Scientist: A helix tryptophan, flanked by methionines and aromatic residues, marks this site on bacterial L-rhamnose mutarotase. The target sequence is MQKFGQVIRLKPEHYDEYVKAHAEVWPEVLAQIKASHIQNYSIFHHDGLLFAYFEYVGHDFEGDMAAMAADPITQKWWAWMKPMQQPLPEAGEAWWQNMEQVFELN

The starting antibody Fv is VH: EVQLVESGGGLVQPGGSLRLSCAASGYLSKLPYLNWVRQAPGKGLEWVGWIAPVKGETTYAADFKRRFTFSLDTSKSTAYLQMNSLRAEDTAVYYCAKTPTLRFGGAGGEDVWGQGTLVTVSS VL: DIQLTQSPSSLSASVGDRVTITCSASQDILGLLNWYQQKPGKAPKVLIYFASYLYSGVPSRFSGSGSGTDFTLTISSLQPEDFATYYCQQYYGEPITFGQGTKVEIK

Backbone model:
């Protein structure tokens, strides 16, 4: 199992739209996330930043991400979501910035 | 980084069959989609279809659905396009391509095209 | 099928000119559109993906804009190496479709 903590900026004019959309995420998007072996996926907001946590329990991360990207409904969901977000400068080509895990209690 | 090289093009008679290969330098099985795109001499680009290797799904443009079949041999990192019942209007350069789409984490995907392979359907 | 109509079909321009090419989709495609450059005898290369994102290594004189059904590729200062045919391509719906192409000739 791999744990991911990620951060990205949410454009302030899109806050209400983003939160409303995530209260009722499209069922096909949720099904694809689960099919790609992602669990315990949460997104938190504070001061214009989105913090995501999720766990990956598959055996082929690259393949499972490829399967997610091959889902036409997920492509449409991302086409709606990504314009509301702003990558942090240090993220480089990664959209979400991966954060260092500094503590774990099992 | 993935590189793509098409092969198997050549001259074939109408009604004939031909199998094109798309050899990849990386893992084909980790691509969201692999496209087949063709271009008749002096004409625009035409999408033939795609294969989603991980999901095991194939989609064909309507005109090719009954005559063309995609397959994948992951052990050889090679995709195939089987073309049957060929017609003169199938004369084209055939490309395999990975084109940018949105991703979960990161910018768009990579843009990688093969050099193309010419298929000529003529008596 | 989603039809993409490019305008103009061809144009001639001088080095340094601003060039604008449009692509109109027959329905809303949510910005799921790429722009390609193709030179004679070569495979296409992407310039812009997701309507407005510049692909890595592409010169900054290229830009894309638009949303919904109407999209634009702009070359801010045409260079001799920009002689090519340009295609838009949507990936909102299957089948994937291309515009008919726009040939840019350098005078």
């Amino acid at each position: 199992m791999q744990k991911f903590g990620q951060v990205i900026r949410l454009k302030p004019e899109h806050y209400d739209e983003y939160v409303k959309a995530h209260a009722e995420v499209w069922p096909e998007v949720l099904a694809q996330i689960k099919a790609s072996h992602i669990q315990n996926y949460s997104i938190f907001h504070h001061d214009g930043l989105l913090f995501a946590y999720f766990e990956y329990v598959g055996h082929d991360f690259e393949g499972d991400m490829a399967a997610m990207a091959a889902d036409p409904i997920t492509q449409k969901w991302w086409a709606w979501m990504k314009p509301m977000q702003q990558p942090l400068p240090e993220a480089g080509e990664a959209w979400w910035q991966n954060m260092e895990q500094v503590f774990e209690l099992n | 980084e993935v590189q793509l090289v098409e092969s198997g093009g050549g001259l074939v008679q109408p009604g004939g069959s031909l199998r094109l290969s798309c050899a990849a330098s990386g893992y084909l099985s980790k691509l969201p989609y692999l496209n087949w795109v063709r271009q008749a001499p002096g004409k625009g680009l035409e999408w033939v279809g795609w294969i989603a290797p991980v999901k095991g799904e194939t989609t064909y443009a309507a005109d090719f659905k009954r005559r063309f079949t995609f397959s994948l041999d992951t052990s050889k990192s090679t995709a195939y396009l089987q073309m049957n019942s060929l017609r003169a209007e199938d004369t084209a350069v055939y490309y395999c391509a990975k084109t940018p789409t949105l991703r979960f984490g990161g910018a768009g995907g990579e843009d990688v095209w093969g050099q193309g392979t010419l298929v000529t359907v003529s008596s | 099928d989603i039809q993409l109509t490019q305008s103009p079909s061809s144009l001639s321009a001088s080095v340094g000119d601003r060039v604008t090419i449009t692509c109109s989709a027959s329905q809303d495609i949510l910005g799921l559109l790429n722009w390609y450059q193709q030179k004679p005898g070569k495979a296409p290369k992407v310039l812009i993906y997701f309507a407005s994102y510049l692909y890595s290594g592409v010169p900054s004189r290229f830009s894309g804009s638009g949303s919904g059904t109407d999209f634009t590729l702009t070359i801010s200062s045409l260079q001799p190496e920009d002689f090519a045919t340009y295609y838009c391509q949507q990936y909102y719906g299957e089948p994937i479709t291309f515009g008919q192409g726009t040939k840019v000739e350098i005078k």

How do they meet?

Colleague: The structures and binding effects here are all predicted, and none is measured. Numbering runs sequentially along each chain, with H: for heavy, L: for light and no prefix for the target. CDR-H3 lies against that tryptophan, W78. CDR-H1 and CDR-H2 cover the helical patch around A66 to A70, while the light chain reaches K76, A79, P83 and W95.

Scientist: What do H:K30R in CDR-H1 and H:A52V in CDR-H2 do together?

Colleague: The variant ranks better and becomes the current lead. The larger valine rests against A70, which alanine only grazes, and H:A107 gains contact with W95. That may outweigh the losses: arginine stays beside E62 without lysine's salt bridge to D60, and H:K55 gives up its hydrogen bond to Q32.

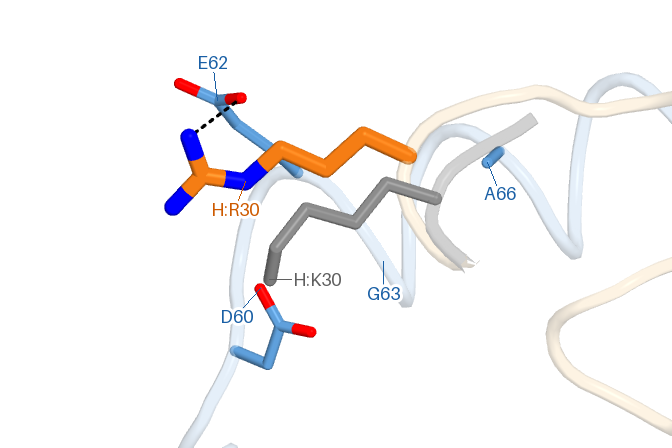
H:K30R near D60, E62, G63 and A66, with the old side chain gray, the new one orange and target residues blue. The close-ups each come from a single predicted structure, whose polar contacts are dashed; the text follows the consensus of the predictions, so the two can differ.

Scientist: And H:F104N in CDR-H3, with L:Y92K in CDR-L3?

Colleague: This is a poorer predicted binder than the current lead. Phenylalanine sits in a hydrophobic pocket lined by F54, M65, M68 and W78, whereas the small, polar asparagine reaches only M68 and W78. Lysine also largely loses tyrosine's contact with K76 and brings a like charge near it. Either could hurt.

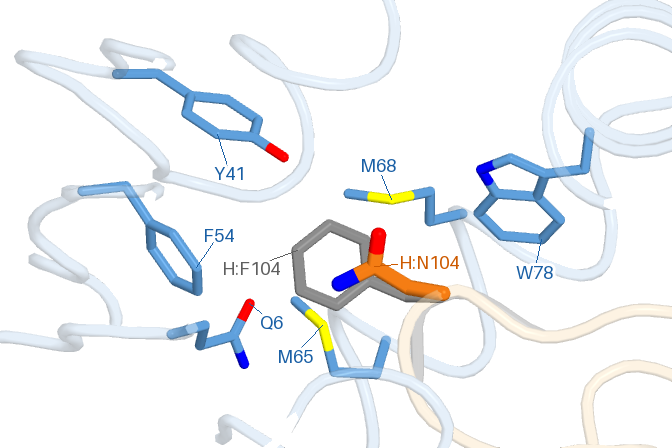
H:F104N among Q6, Y41, F54, M65, M68 and W78.

Scientist: How about H:Y33L in CDR-H1, plus H:V52I?

Colleague: It scores far below the current lead. Both new side chains still touch A70, but leucine cannot make tyrosine's hydrogen bond to its backbone. Crowding by isoleucine is another possibility. The contacts alone do not establish why the drop is so large.

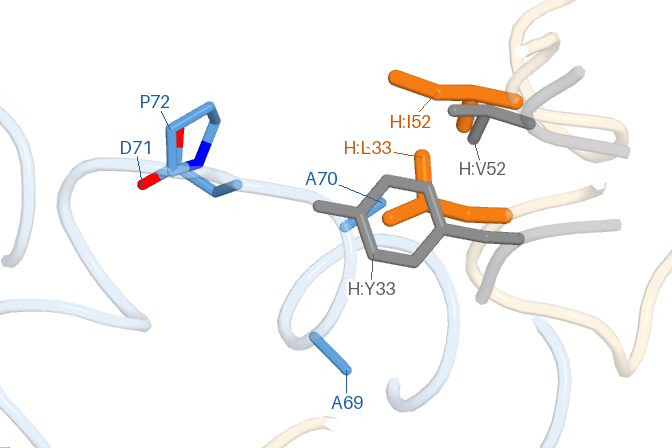
H:Y33L and H:V52I beside A69, A70, D71 and P72.

Scientist: What if H:Y33T accompanies H:L102F in CDR-H3?

Colleague: By the model, that is far less likely to bind. Threonine touches A70 without the hydrogen bond. Phenylalanine keeps leucine's backbone bond to Q75 and its contacts with W78, A79 and K82. A rigid ring might fit that helix face poorly, but the two effects cannot be separated.

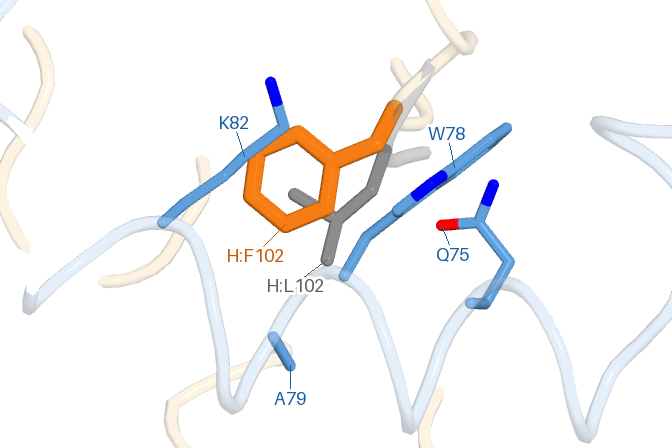
H:L102F against Q75, W78, A79 and K82.

Scientist: What about H:T101I and H:A107P, both in CDR-H3?

Colleague: The pair is expected to make a stronger binder and joins the current lead. Threonine only brushes Q75, while isoleucine lays its longer nonpolar side chain against Q75 and A69. Proline keeps the W95 contact and may stiffen this glycine-rich loop. Nearby, H:G105 takes over a backbone bond to K82 from H:G106, which now bonds to A94. H:R30 also forms a salt bridge with D60.

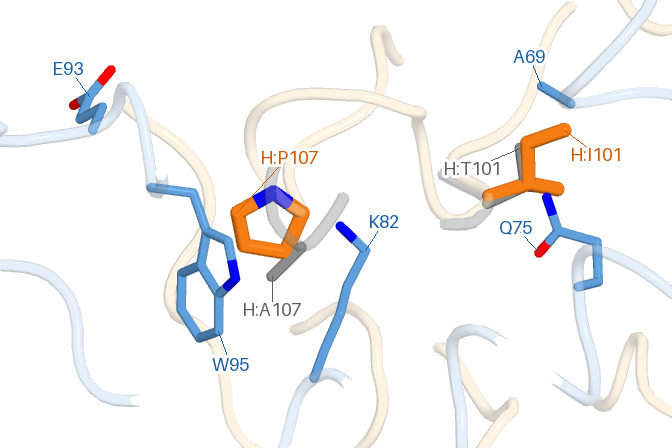
H:A107P and H:T101I with A69, Q75, K82, E93 and W95.

Scientist: Where does H:Y33I, with L:S56K in CDR-L2, land?

Colleague: About level with the current lead, which stays. Isoleucine loses the A70 hydrogen bond and most of the contact, while lysine, like serine, hardly reaches E93. That bond therefore looks dispensable here, and its loss is a doubtful explanation for the earlier large drops.

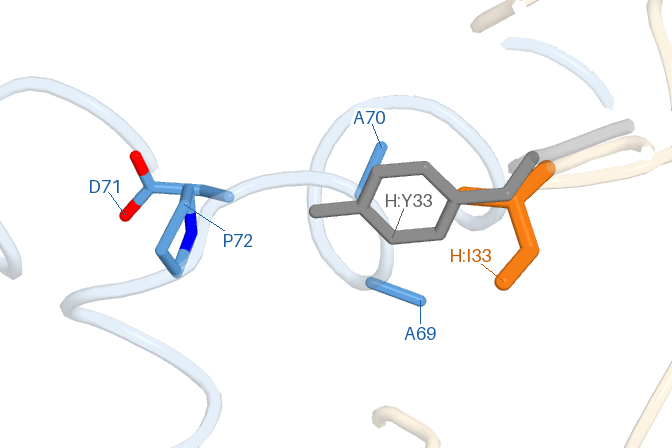
H:Y33I near A69, A70, D71 and P72.

Scientist: And H:L31Y in CDR-H1, with H:P107S?

Colleague: The ranking hardly moves, and neither is kept. Tyrosine, like leucine, only skims A66. Serine trades the W95 contact for a backbone hydrogen bond with E93, something proline cannot donate, while H:G105 loses its bond to K82. These changes may roughly cancel.

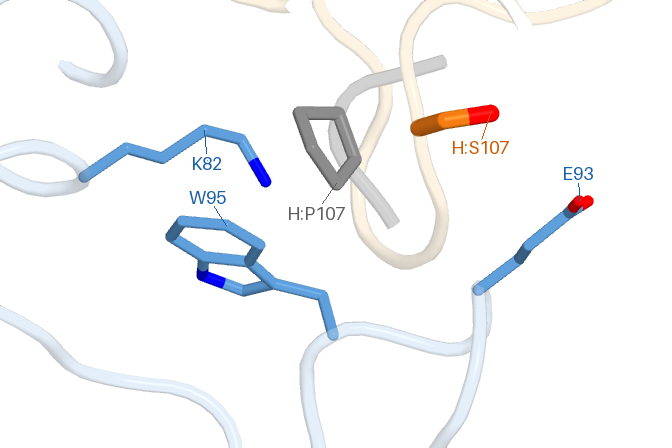
H:P107S beside K82, E93 and W95.

Scientist: How does H:Y27K in CDR-H1 fare with H:I101L?

Colleague: It ranks worse. Neither residue at H:27 has a lasting target contact. Leucine keeps Q75 but loses A69, and H:V54 slips off A67. Isoleucine, which branches closer to the backbone, may suit this spot better, though an indirect effect of H:Y27K remains possible.

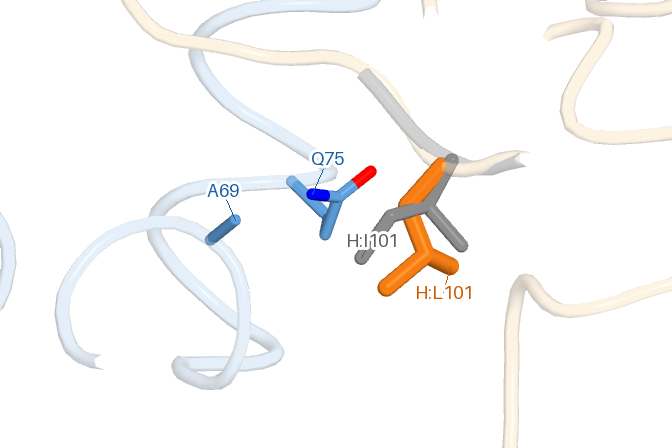
H:I101L next to A69 and Q75.

Scientist: What comes of H:Y33H with H:G105N in CDR-H3?

Colleague: This variant is more likely to bind, by the model, and both substitutions enter the current lead. Histidine preserves tyrosine's contact and hydrogen bond with A70. Asparagine lies against W96 and hydrogen-bonds to the backbone of W95 and W96, plausibly because its amide suits those loop peptide groups. The K82 bond passes back to H:G106, which releases A94.

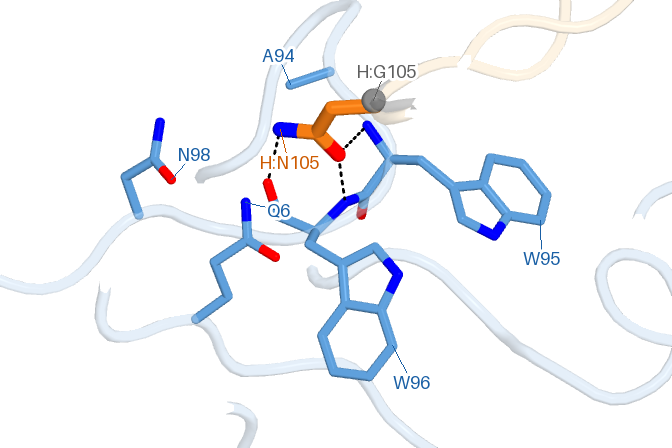
H:G105N with Q6, A94, W95, W96 and N98.

Scientist: On the light chain, what about L:L32I in CDR-L1 and L:F50M in CDR-L2?

Colleague: Together they give a poorer predicted binder. Isoleucine keeps A79 and adds K76, but methionine holds neither A79 nor P83, both covered by phenylalanine. A flat ring probably suits that nonpolar surface better than a flexible chain. H:G106 also loses its K82 bond.

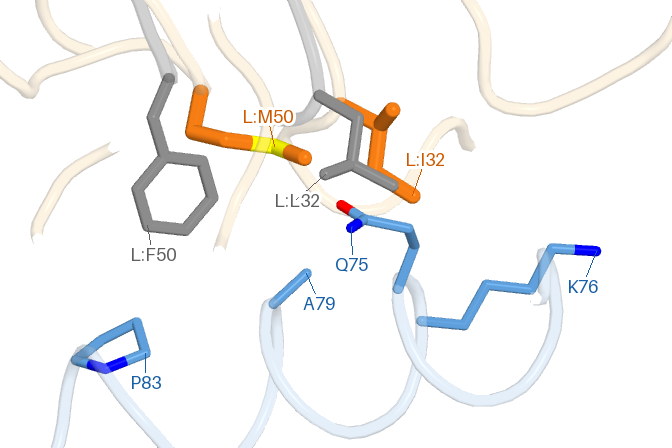
L:L32I and L:F50M near Q75, K76, A79 and P83.

Scientist: And H:N105I with L:Y92F?

Colleague: That scores below the current lead. Isoleucine has no polar group to bond with the backbone of W95 and W96, and it only grazes Q6, F61 and A94. Phenylalanine keeps tyrosine's K76 contact, so losing the amide is the likelier cause.

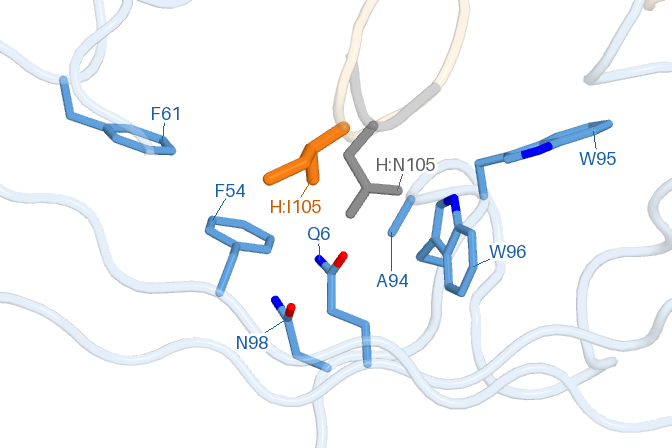
H:N105I among Q6, F54, F61, A94, W95, W96 and N98.

Scientist: Suppose H:H33Y restores the tyrosine, alongside H:R103K in CDR-H3?

Colleague: The prediction is essentially unchanged, so the current lead stands. Either ring hydrogen-bonds to A70. H:103 bonds to K82 through its backbone, which lysine supplies just as arginine does.

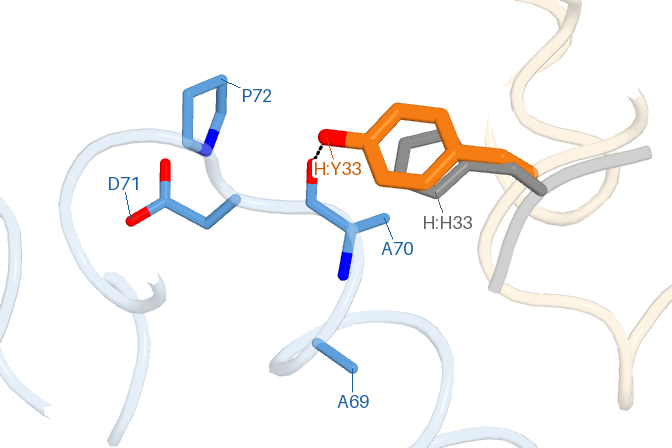
H:H33Y beside A69, A70, D71 and P72.

Scientist: What if H:H33Y comes with H:L31I instead?

Colleague: It ranks about the same and is not carried forward. Isoleucine remains as marginal to A66 as leucine, and tyrosine matches histidine at A70. These reversions suggest that H:G105N supplies most of the gain from its pairing with H:Y33H.

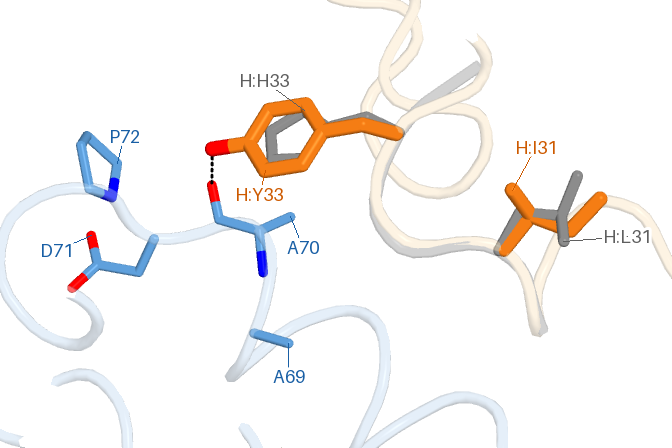
H:H33Y and H:L31I, with A69, A70, D71 and P72.

Scientist: How about H:S29D in CDR-H1, with L:Y92F?

Colleague: The variant is about as likely to bind, by the model, and the current lead holds. Aspartate gives up serine's faint contacts with D60, G63 and A66. Phenylalanine still lies against K76, so the tyrosine hydroxyl seems unnecessary. That points further toward H:N105I as the trouble in the earlier pair.

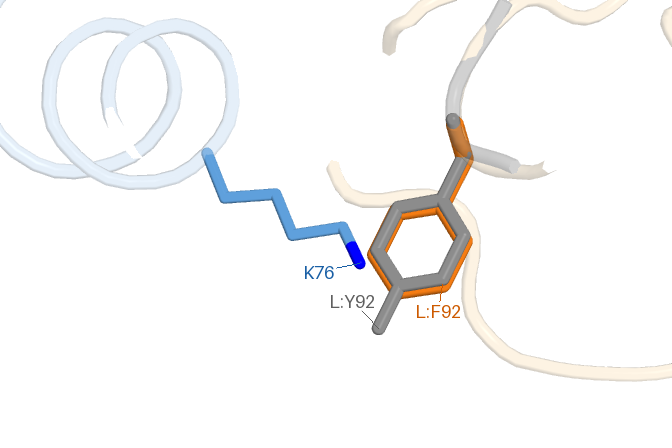
L:Y92F against K76.

Scientist: And H:P32A in CDR-H1, with H:R103E?

Colleague: It scores level with the current lead, and neither is adopted. Alanine touches A66, A69 and A70, as proline does. Glutamate reverses the charge yet keeps the K82 bond, which fits a position that works through its backbone.

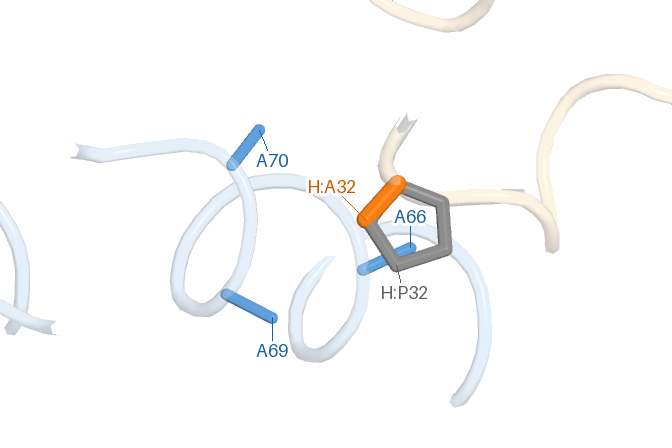
H:P32A facing A66, A69 and A70.

Scientist: What happens when H:P32A is paired with H:H33G?

Colleague: Predicted binding is much the same, leaving the current lead in place. Alanine keeps proline's contacts, but glycine leaves A70, as does H:V52. H:V54 picks up A66 and H:K55 settles against A67 and A70, perhaps compensating. Even without a side chain at H:33, the model tolerates this pair.

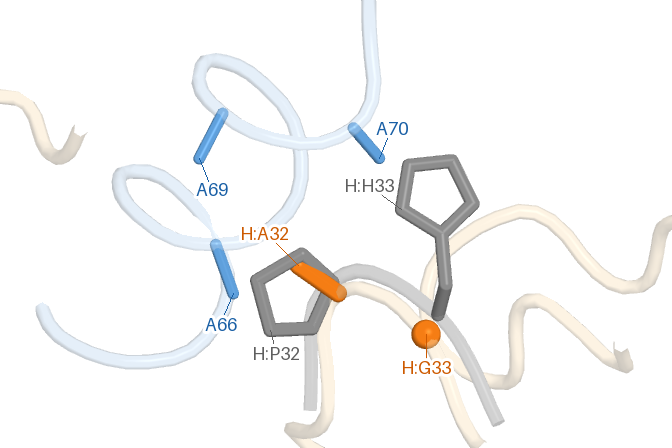
H:P32A and H:H33G near A66, A69 and A70.

Scientist: What about H:H33Q with H:L102P?

Colleague: That is expected to be a far weaker binder. Glutamine loses A70. Proline stays with Q75 but abandons W78, A79 and K82, while H:I101 loses Q75 and H:F104 loses I38. Since glycine is tolerated at H:33, the likelier cause is proline removing leucine's hydrophobic reach and constraining the loop.

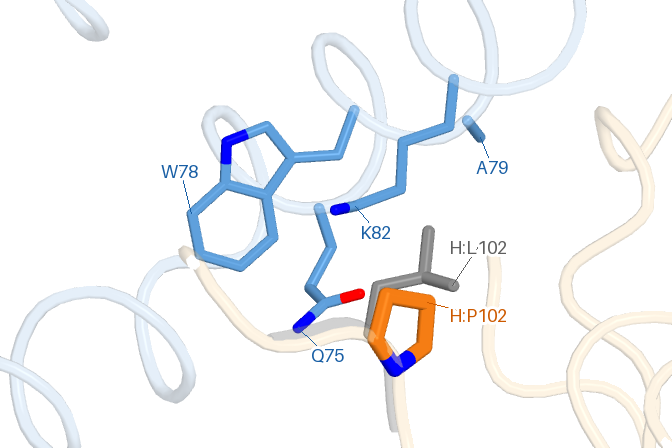
H:L102P with Q75, W78, A79 and K82.

Scientist: And H:V54L in CDR-H2, with L:Y91K in CDR-L3?

Colleague: There is little difference in ranking, and neither is kept. Leucine, although larger, makes only slight contact with G63 and A67, where valine sits closely. Lysine loses tyrosine's faint touch on Q75. Both positions appear fairly forgiving.

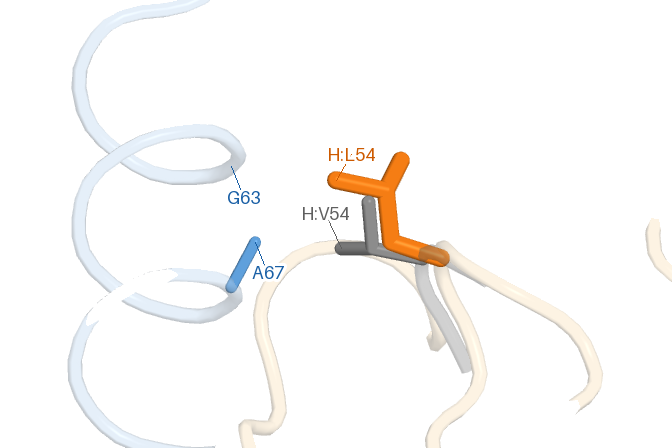
H:V54L near G63 and A67.

Scientist: Which design comes out best overall?

Colleague: The one carrying H:K30R, H:Y33H, H:A52V, H:T101I, H:G105N and H:A107P, with the light chain unchanged. It ranks far better than the start, and its interface is predicted with confidence. Its sequence is VH: EVQLVESGGGLVQPGGSLRLSCAASGYLSRLPHLNWVRQAPGKGLEWVGWIVPVKGETTYAADFKRRFTFSLDTSKSTAYLQMNSLRAEDTAVYYCAKTPILRFNGPGGEDVWGQGTLVTVSS VL: DIQLTQSPSSLSASVGDRVTITCSASQDILGLLNWYQQKPGKAPKVLIYFASYLYSGVPSRFSGSGSGTDFTLTISSLQPEDFATYYCQQYYGEPITFGQGTKVEIK

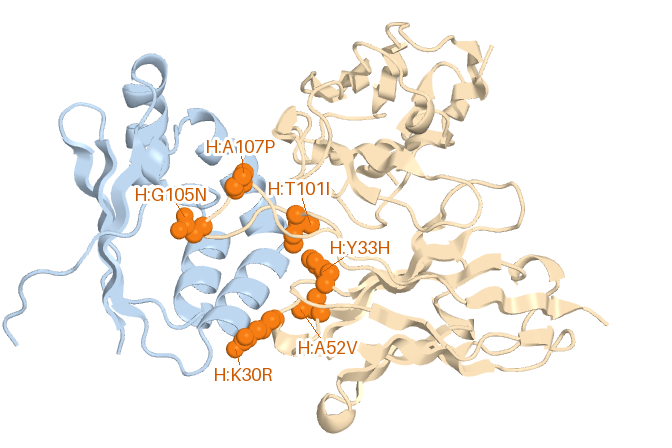
The final complex, with the target pale blue, the binder pale orange and side chains that differ from the start as orange spheres.

Scientist: So what does this target want from a binder?

Colleague: The predictions favor a closely fitted CDR-H3, though paired substitutions leave each residue's share uncertain. That means isoleucine at H:101 against A69 and Q75, leucine at H:102 across W78, A79 and K82, and phenylalanine at H:104 in the hydrophobic pocket. At H:105 they favor asparagine, whose amide reaches the backbone of W95 and W96. On the light chain, they favor aromatic rings at L:50 over A79 and P83, and at L:92 beside K76.

The alanine-rich patch accepts compact residues such as proline or alanine at H:32 and valine at H:52. Histidine or tyrosine at H:33 offers a hydrogen bond that appears optional, while H:31, H:103 and H:107 tolerate some variety.

The predictions argue against a small polar residue at H:104, a nonpolar one at H:105, proline or phenylalanine at H:102, methionine at L:50, and H:Y33L combined with H:V52I.